Student: The target is an Ig-like domain-containing protein: MNKIRFILGEDKHVKLLVRSPNDEPFTILTASYELARYTDIVVQGECDINEHYLDCKIAPKEKGTHILEVTYTVADSIRKARIEVEVV

The starting nanobody, numbered sequentially, is: EVQLVESGGGVVQPGGSLRLSCAASGFTIGDYAMYWYRQAAGIERELIARIQSSGSIYYVDSVKGRFTISRDNSENTMYLQMNSLRAEDTGLYYCAKWRFSPGGGVHMIWGQGTLVTVSS

Predicted structure:
């Protein structure tokens, strides 16, 4: 799982590159994120879609370890990616 | 209260044009990604166009070059200009946006739909 670090009070862009097997062409149709600490959703929003990059602007509200879960759709598939976010 | 209301549907001949409107209330339309979906009888809703808050636009291949998505922030309204209409464009057209629930969860909010019928 990828890990990233924030300082509390920061508002930063988290960018993910989505890849397809065998470099087949695909289009990302929708994307959103949830930032959770334990079981509590702390922040949520839309991800901006720039071709195959998902750009999620995140402003964590508290210190500690969070999971950023990005949900996106490709054709008829719902896909998820998770990133550990440590806020100090 | 967030609402989306579609209008502008109707019956047209193949090769004709229609302009759909999606009037939004309860939020500022320019702050969100806005979507057009269509649903033919017996088929799941299909995303056909998207305009992001950044202004970036997506079209599904079957409508590219024929349909144009736009928005007018002063009227809080999104549009879909449909040209060169074909029989396969027949269906219910919906506008949509994400809604984020307090405490977690994201869901699409839909309008009631506006019917487009393309027949000779």

Tutor: All structures and binding outcomes here are computed predictions, not measurements.

Student: Should I expect Tyr35Pro + Phe100Trp + Gly104Phe in the binder to leave binding intact, or change it?

Tutor: Expect a change much for the worse. Binder Tyr35 normally rests on target Thr30, and Phe100 covers target Ser32 and Gln44 to Glu46. The mutant cannot be placed reliably. Proline may disturb its strand, or the larger rings may crowd the CDR3 loop.

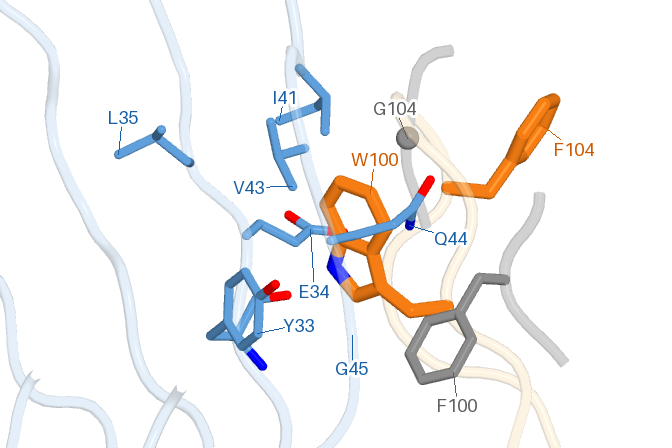
Phe100Trp + Gly104Phe overlaid on the earlier pose near target Glu34 and Gln44, with old side chains gray, new ones orange and target residues blue. The close-ups each come from a single predicted structure, whose polar contacts are dashed; the description keeps to bonds found in a majority of the models.

Student: How would you characterise Tyr58Asp + Phe100Asp + Gly105Ala?

Tutor: Very unfavourable: predicted binding suffers, and no convincing complex forms. The binder gives up rings that touch target Thr27, Leu29 and Glu46, and Asp100 plausibly repels that glutamate.

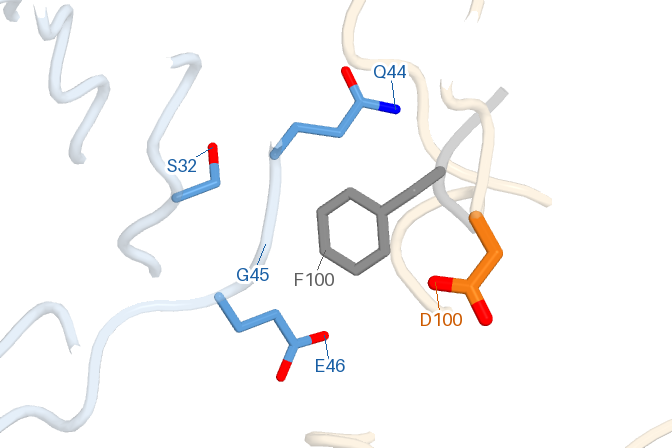
Phe100Asp beside target Ser32 and Glu46.

Student: Would Ser101Thr + Gly104Thr + Val106Leu bind weaker or stronger?

Tutor: Much weaker, by prediction, with no dependable placement. The original residues only graze the target around Gln44, so contacts don't explain it. Perhaps the loop cannot accommodate extra bulk.

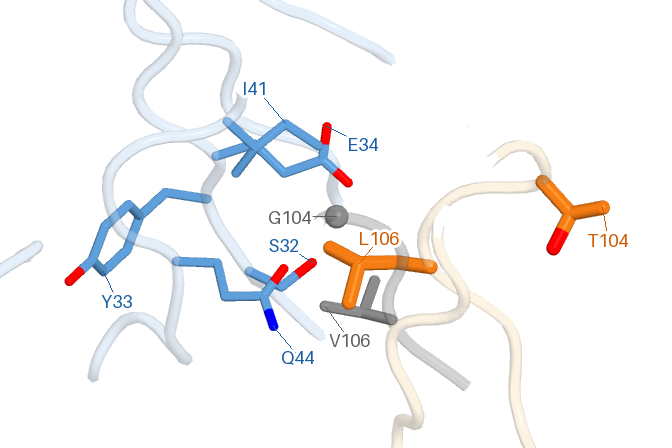
Gly104Thr + Val106Leu near target Glu34 and Gln44.

Student: Does Tyr35Ser + Gln52Asn outperform the starting design?

Tutor: Yes, it is predicted to, and becomes the baseline. Ser35 gives up target Thr30, while the shorter Asn52 keeps a hydrogen bond to target Ile49's backbone. The binder shifts, letting its Arg50 bond there too and its Ser56 reach target Asn50, which may outweigh the lost packing.

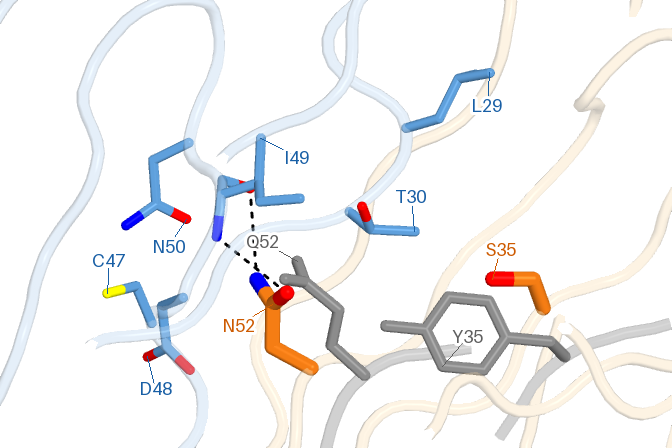
Tyr35Ser + Gln52Asn near target Thr30, Asp48 and Ile49.

Student: If we swap in Ala33Asn + Ser35Tyr + Trp98Tyr, does the binder hold on differently?

Tutor: Yes, its modelled hold improves, making this the baseline. Asn33 trades a backbone bond to target Glu46 for packing there and a bond to target Cys47's backbone. Restored Tyr35 hydrogen-bonds to target Glu46, and Tyr98 to target Thr30, where tryptophan only packed. These groups seem suited to a polar strand surface.

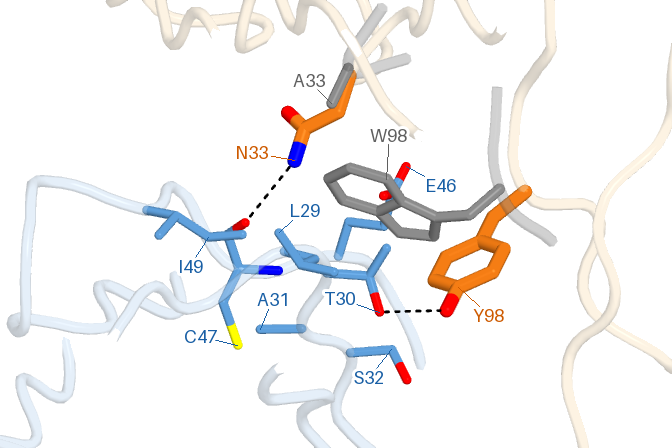
Ala33Asn + Trp98Tyr near target Thr30, Glu46 and Cys47.

Student: Should Ser53Lys + Val106Leu leave binding intact?

Tutor: No, predicted binding falls sharply. Lys53 reaches target Glu46's backbone, but binder Asn52 loses its bond to target Asp48. Leu106, like valine, merely brushes target Ser32. These small differences hardly explain the drop.

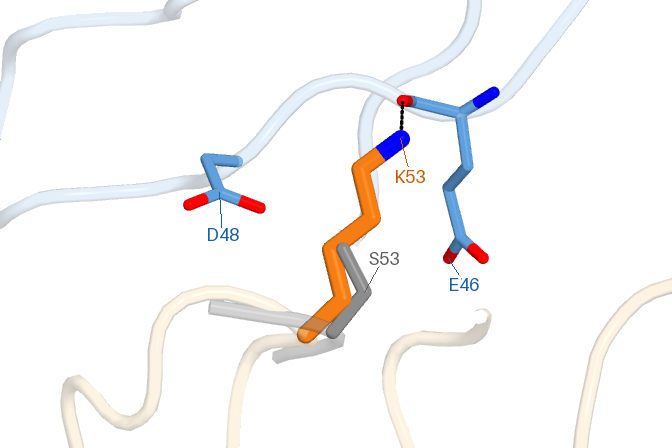
Ser53Lys beside target Glu46 and Asp48.

Student: What is the effect of Tyr35Asp + Asn52Ser + Ser54Leu?

Tutor: Unfavourable: computed binding suffers. Asp35 loses the ring's contacts with target Thr30 and Glu46, and Ser52 misses target Ile49's backbone. Leu54's new packing on target Asp48 and Asp55 apparently cannot compensate.

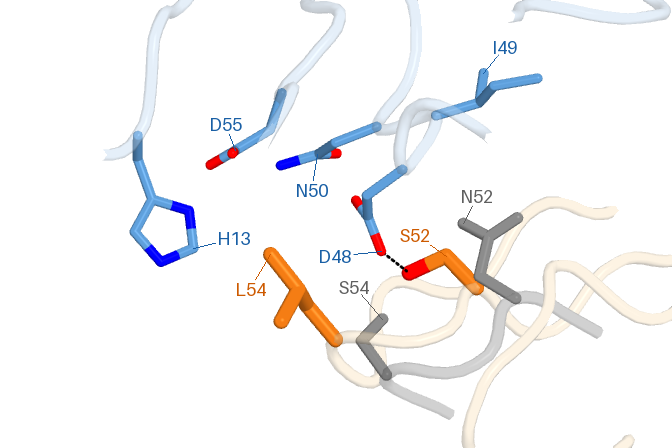
Asn52Ser + Ser54Leu near target Asp48, Ile49 and Asp55.

Student: Would Arg50Tyr + Asn52His + Gly105Asn bind weaker than the baseline, or stronger?

Tutor: Far weaker is the prediction, with no trustworthy arrangement. The original residues hydrogen-bond to target Leu29, Asp48, Ile49 and Glu34. Rigid rings may fit that network poorly, and asparagine may restrict a turn that glycine allows.

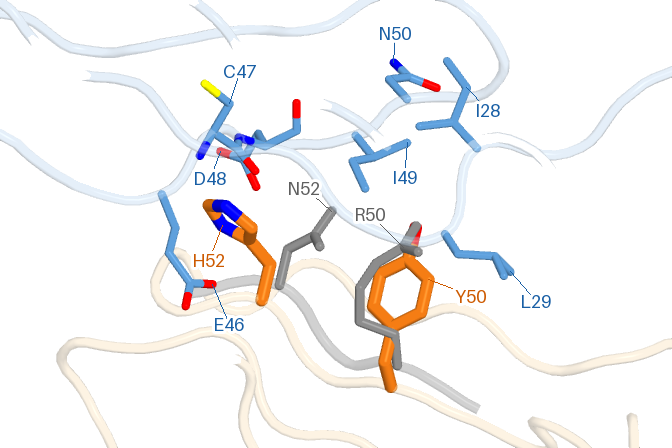
Arg50Tyr + Asn52His near target Leu29, Asp48 and Ile49.

Student: Does Ser56His + Phe100Ser outperform the baseline?

Tutor: No, it is predicted to underperform. His56 gains a bond to target Asp48, but Ser100 keeps only target Gln44 from the patch phenylalanine covered. Binder Tyr98 also leaves target Thr30, suggesting that the rings support each other.

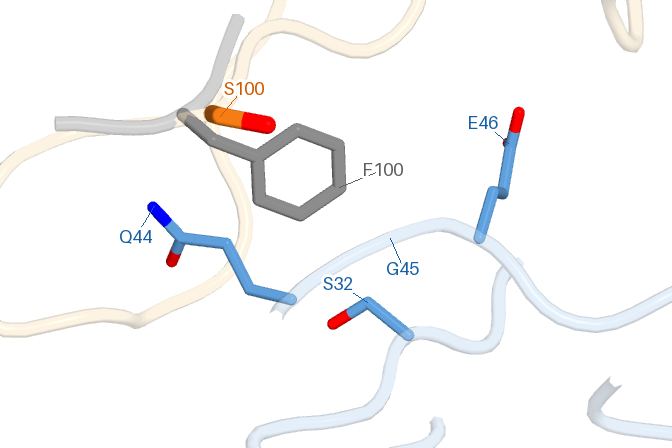
Phe100Ser beside target Ser32, Gln44 and Glu46.

Student: With Asn33Ala + Asn52Gln + Tyr98Ile, is the hold any different?

Tutor: Not really; it is predicted to be similar, and the baseline stays. Ala33 and Gln52 resume their original contacts, and Ile98 lies against target Thr30 and Glu46 without tyrosine's hydrogen bond. This mutant is simply the starting design with Trp98Ile, so replacing the bulky tryptophan may matter more than gaining that bond.

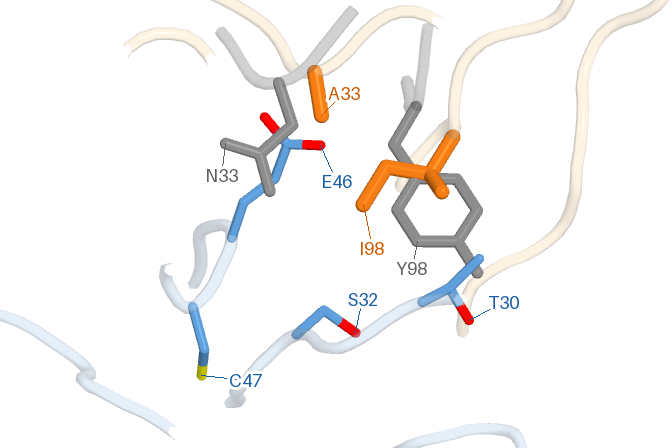
Asn33Ala + Tyr98Ile near target Thr30, Glu46 and Cys47.

Student: Should I expect Tyr98His + Phe100Ser to change binding?

Tutor: Yes, expect it to be far worse. His98 still touches target Thr30 and bonds to target Glu46, but Ser100 makes no lasting contact. The binder shifts, and its Tyr35 loses both those partners. Losing phenylalanine's broad face plausibly contributes.

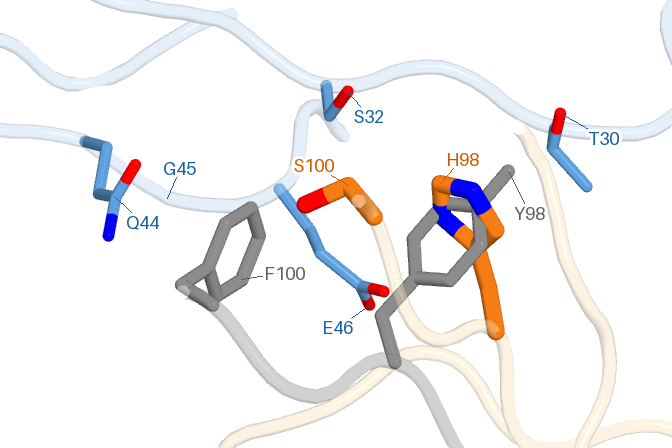
Tyr98His + Phe100Ser near target Thr30, Ser32 and Glu46.

Student: How would you characterise Phe100Pro + Pro102Ser + Gly105Arg?

Tutor: Unfavourable: modelled binding weakens. Pro100 only skims target Gln44, and Arg105 loses glycine's backbone bond to target Glu34. Moving a proline and removing a glycine probably reshapes the loop.

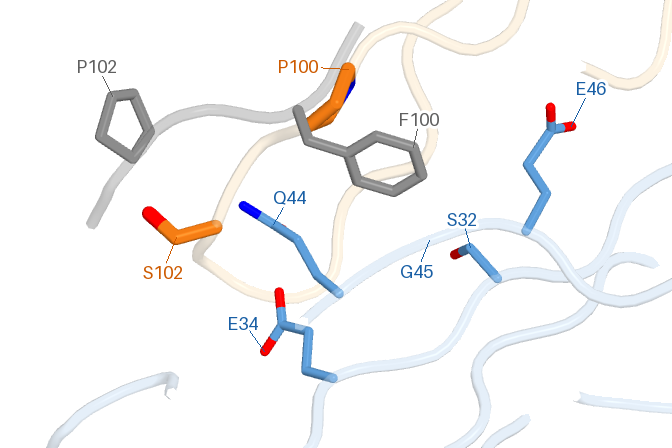
Phe100Pro + Pro102Ser near target Glu34 and Gln44.

Student: Would Asn33Pro + Ser56Gly + Arg99Ala bind weaker or stronger?

Tutor: Much weaker, by prediction. Pro33 still touches target Glu46 but cannot donate a hydrogen bond to target Cys47, and bonds around target Asp48 rearrange. Since alanine is tolerated at binder position 33, proline's backbone constraint is a likelier problem. Binder Arg99 has no stable target contact, though it might support its loop.

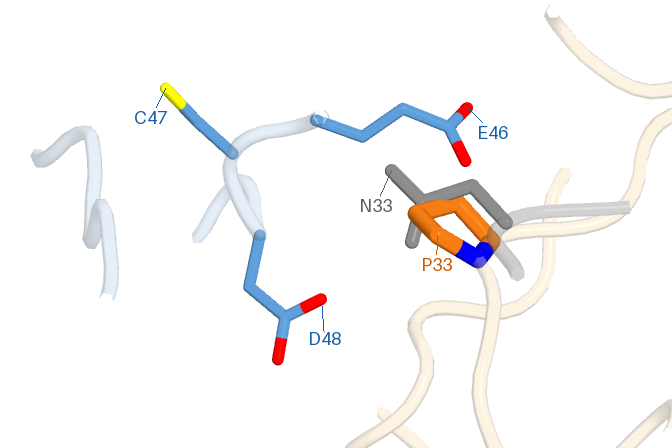
Asn33Pro beside target Glu46, Cys47 and Asp48.

Student: Does Asn33Lys + Arg50Ser + Gly105Arg outperform the baseline?

Tutor: No, it is predicted to underperform badly, finding no reliable orientation. The replaced residues bond to target Cys47, Leu29 and Glu34. Putting positive charges near target acids apparently cannot substitute for that fit.

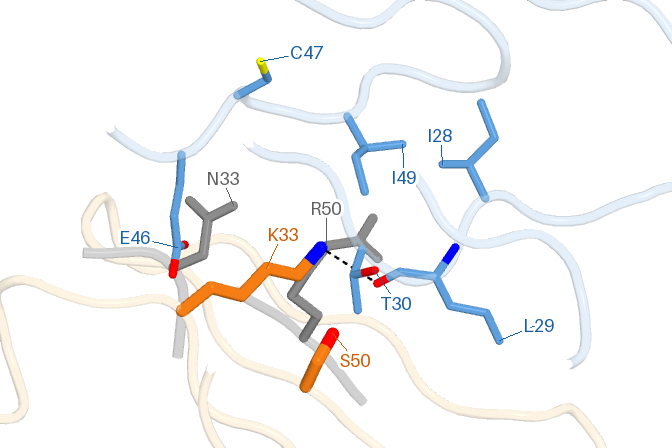
Asn33Lys + Arg50Ser near target Leu29, Glu46 and Cys47.

Student: If we swap in Met34Leu + Ser53Lys + Met108Ala, does the hold differ?

Tutor: Yes, the predicted hold improves, and this becomes the baseline. Where serine only grazed target Asp48, Lys53 forms a salt bridge and also bonds to target Glu46's backbone. The binder shifts, its Asn52 reaching target Asn50 and its Tyr35 moving to target Leu29. Leu34 and Ala108 make no consistent contact but may permit the shift. Lys53 fares badly alongside Val106Leu, so its value seems to depend on context.

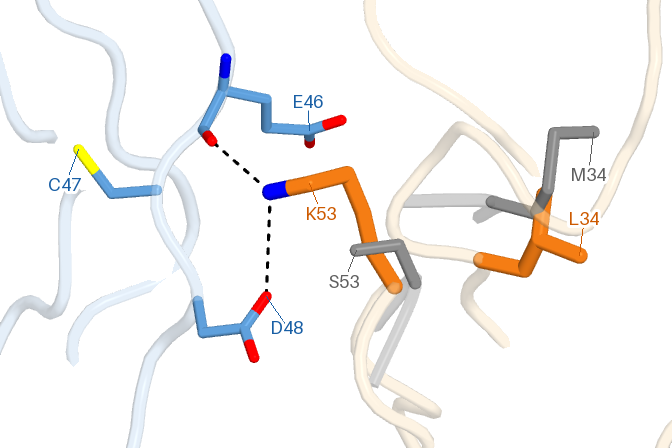
Met34Leu + Ser53Lys with target Glu46, Cys47 and Asp48.

Student: Should Arg50Lys + Tyr98Phe + Phe100Leu leave binding intact?

Tutor: No, computed binding becomes far worse. Lys50 keeps arginine's bond to target Ile49's backbone but loses target Ile28. Phe98 scarcely reaches target Thr30, and Leu100 meets target Ile78 instead of the usual patch as the binder moves. Even conservative changes can together spoil a fit.

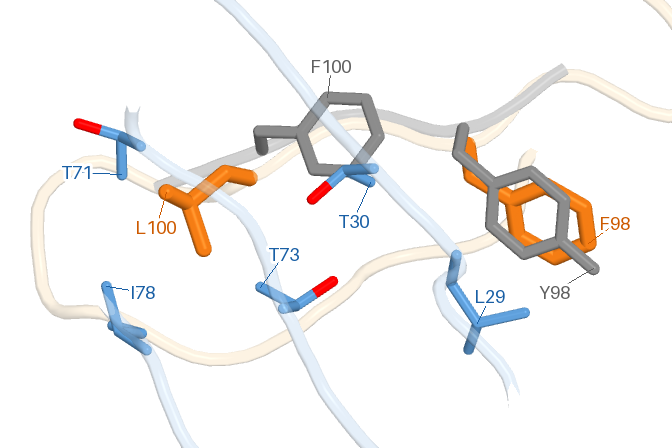
Tyr98Phe + Phe100Leu near target Thr30 and Ile78, with the old binder overlaid on the new pose.

Student: Which design is best overall?

Tutor: The one carrying Ala33Asn + Met34Leu + Gln52Asn + Ser53Lys + Trp98Tyr + Met108Ala. It is predicted to bind far better than the start, with a confidently modelled interface: EVQLVESGGGVVQPGGSLRLSCAASGFTIGDYNLYWYRQAAGIERELIARINKSGSIYYVDSVKGRFTISRDNSENTMYLQMNSLRAEDTGLYYCAKYRFSPGGGVHAIWGQGTLVTVSS

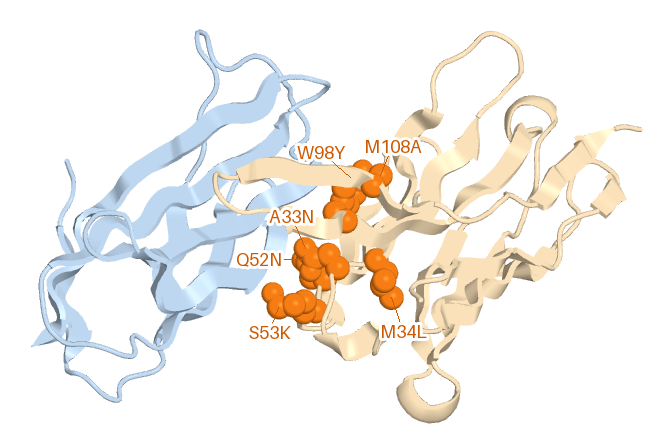
The final complex, with the target pale blue, the binder pale orange and side chains that differ from the start as orange spheres.

Student: What does this target want from a binder?

Tutor: The predictions favour hydrogen-bonding partners along target Glu46 to Asn50: binder Asn33, Asn52, Ser54 and Ser56, plus Lys53 where it can pair with target Asp48. Binder Arg50 bridges the backbones of target Ile28 and Ile49.

They also favour broad packing, with binder Tyr35, Leu47 and Tyr58 around target Thr27 and Leu29, and binder Tyr98, Phe100 and Val106 around target Thr30. Isoleucine also looks workable at 98. In the glycine-rich CDR3, Gly103's backbone bonds to target Glu34 and Lys80.

They disfavour replacing binder Arg50 or Phe100, enlarging residues 104 to 106, and putting proline or aspartate in place of interface rings. Those changes always come with others, so individual blame remains an inference.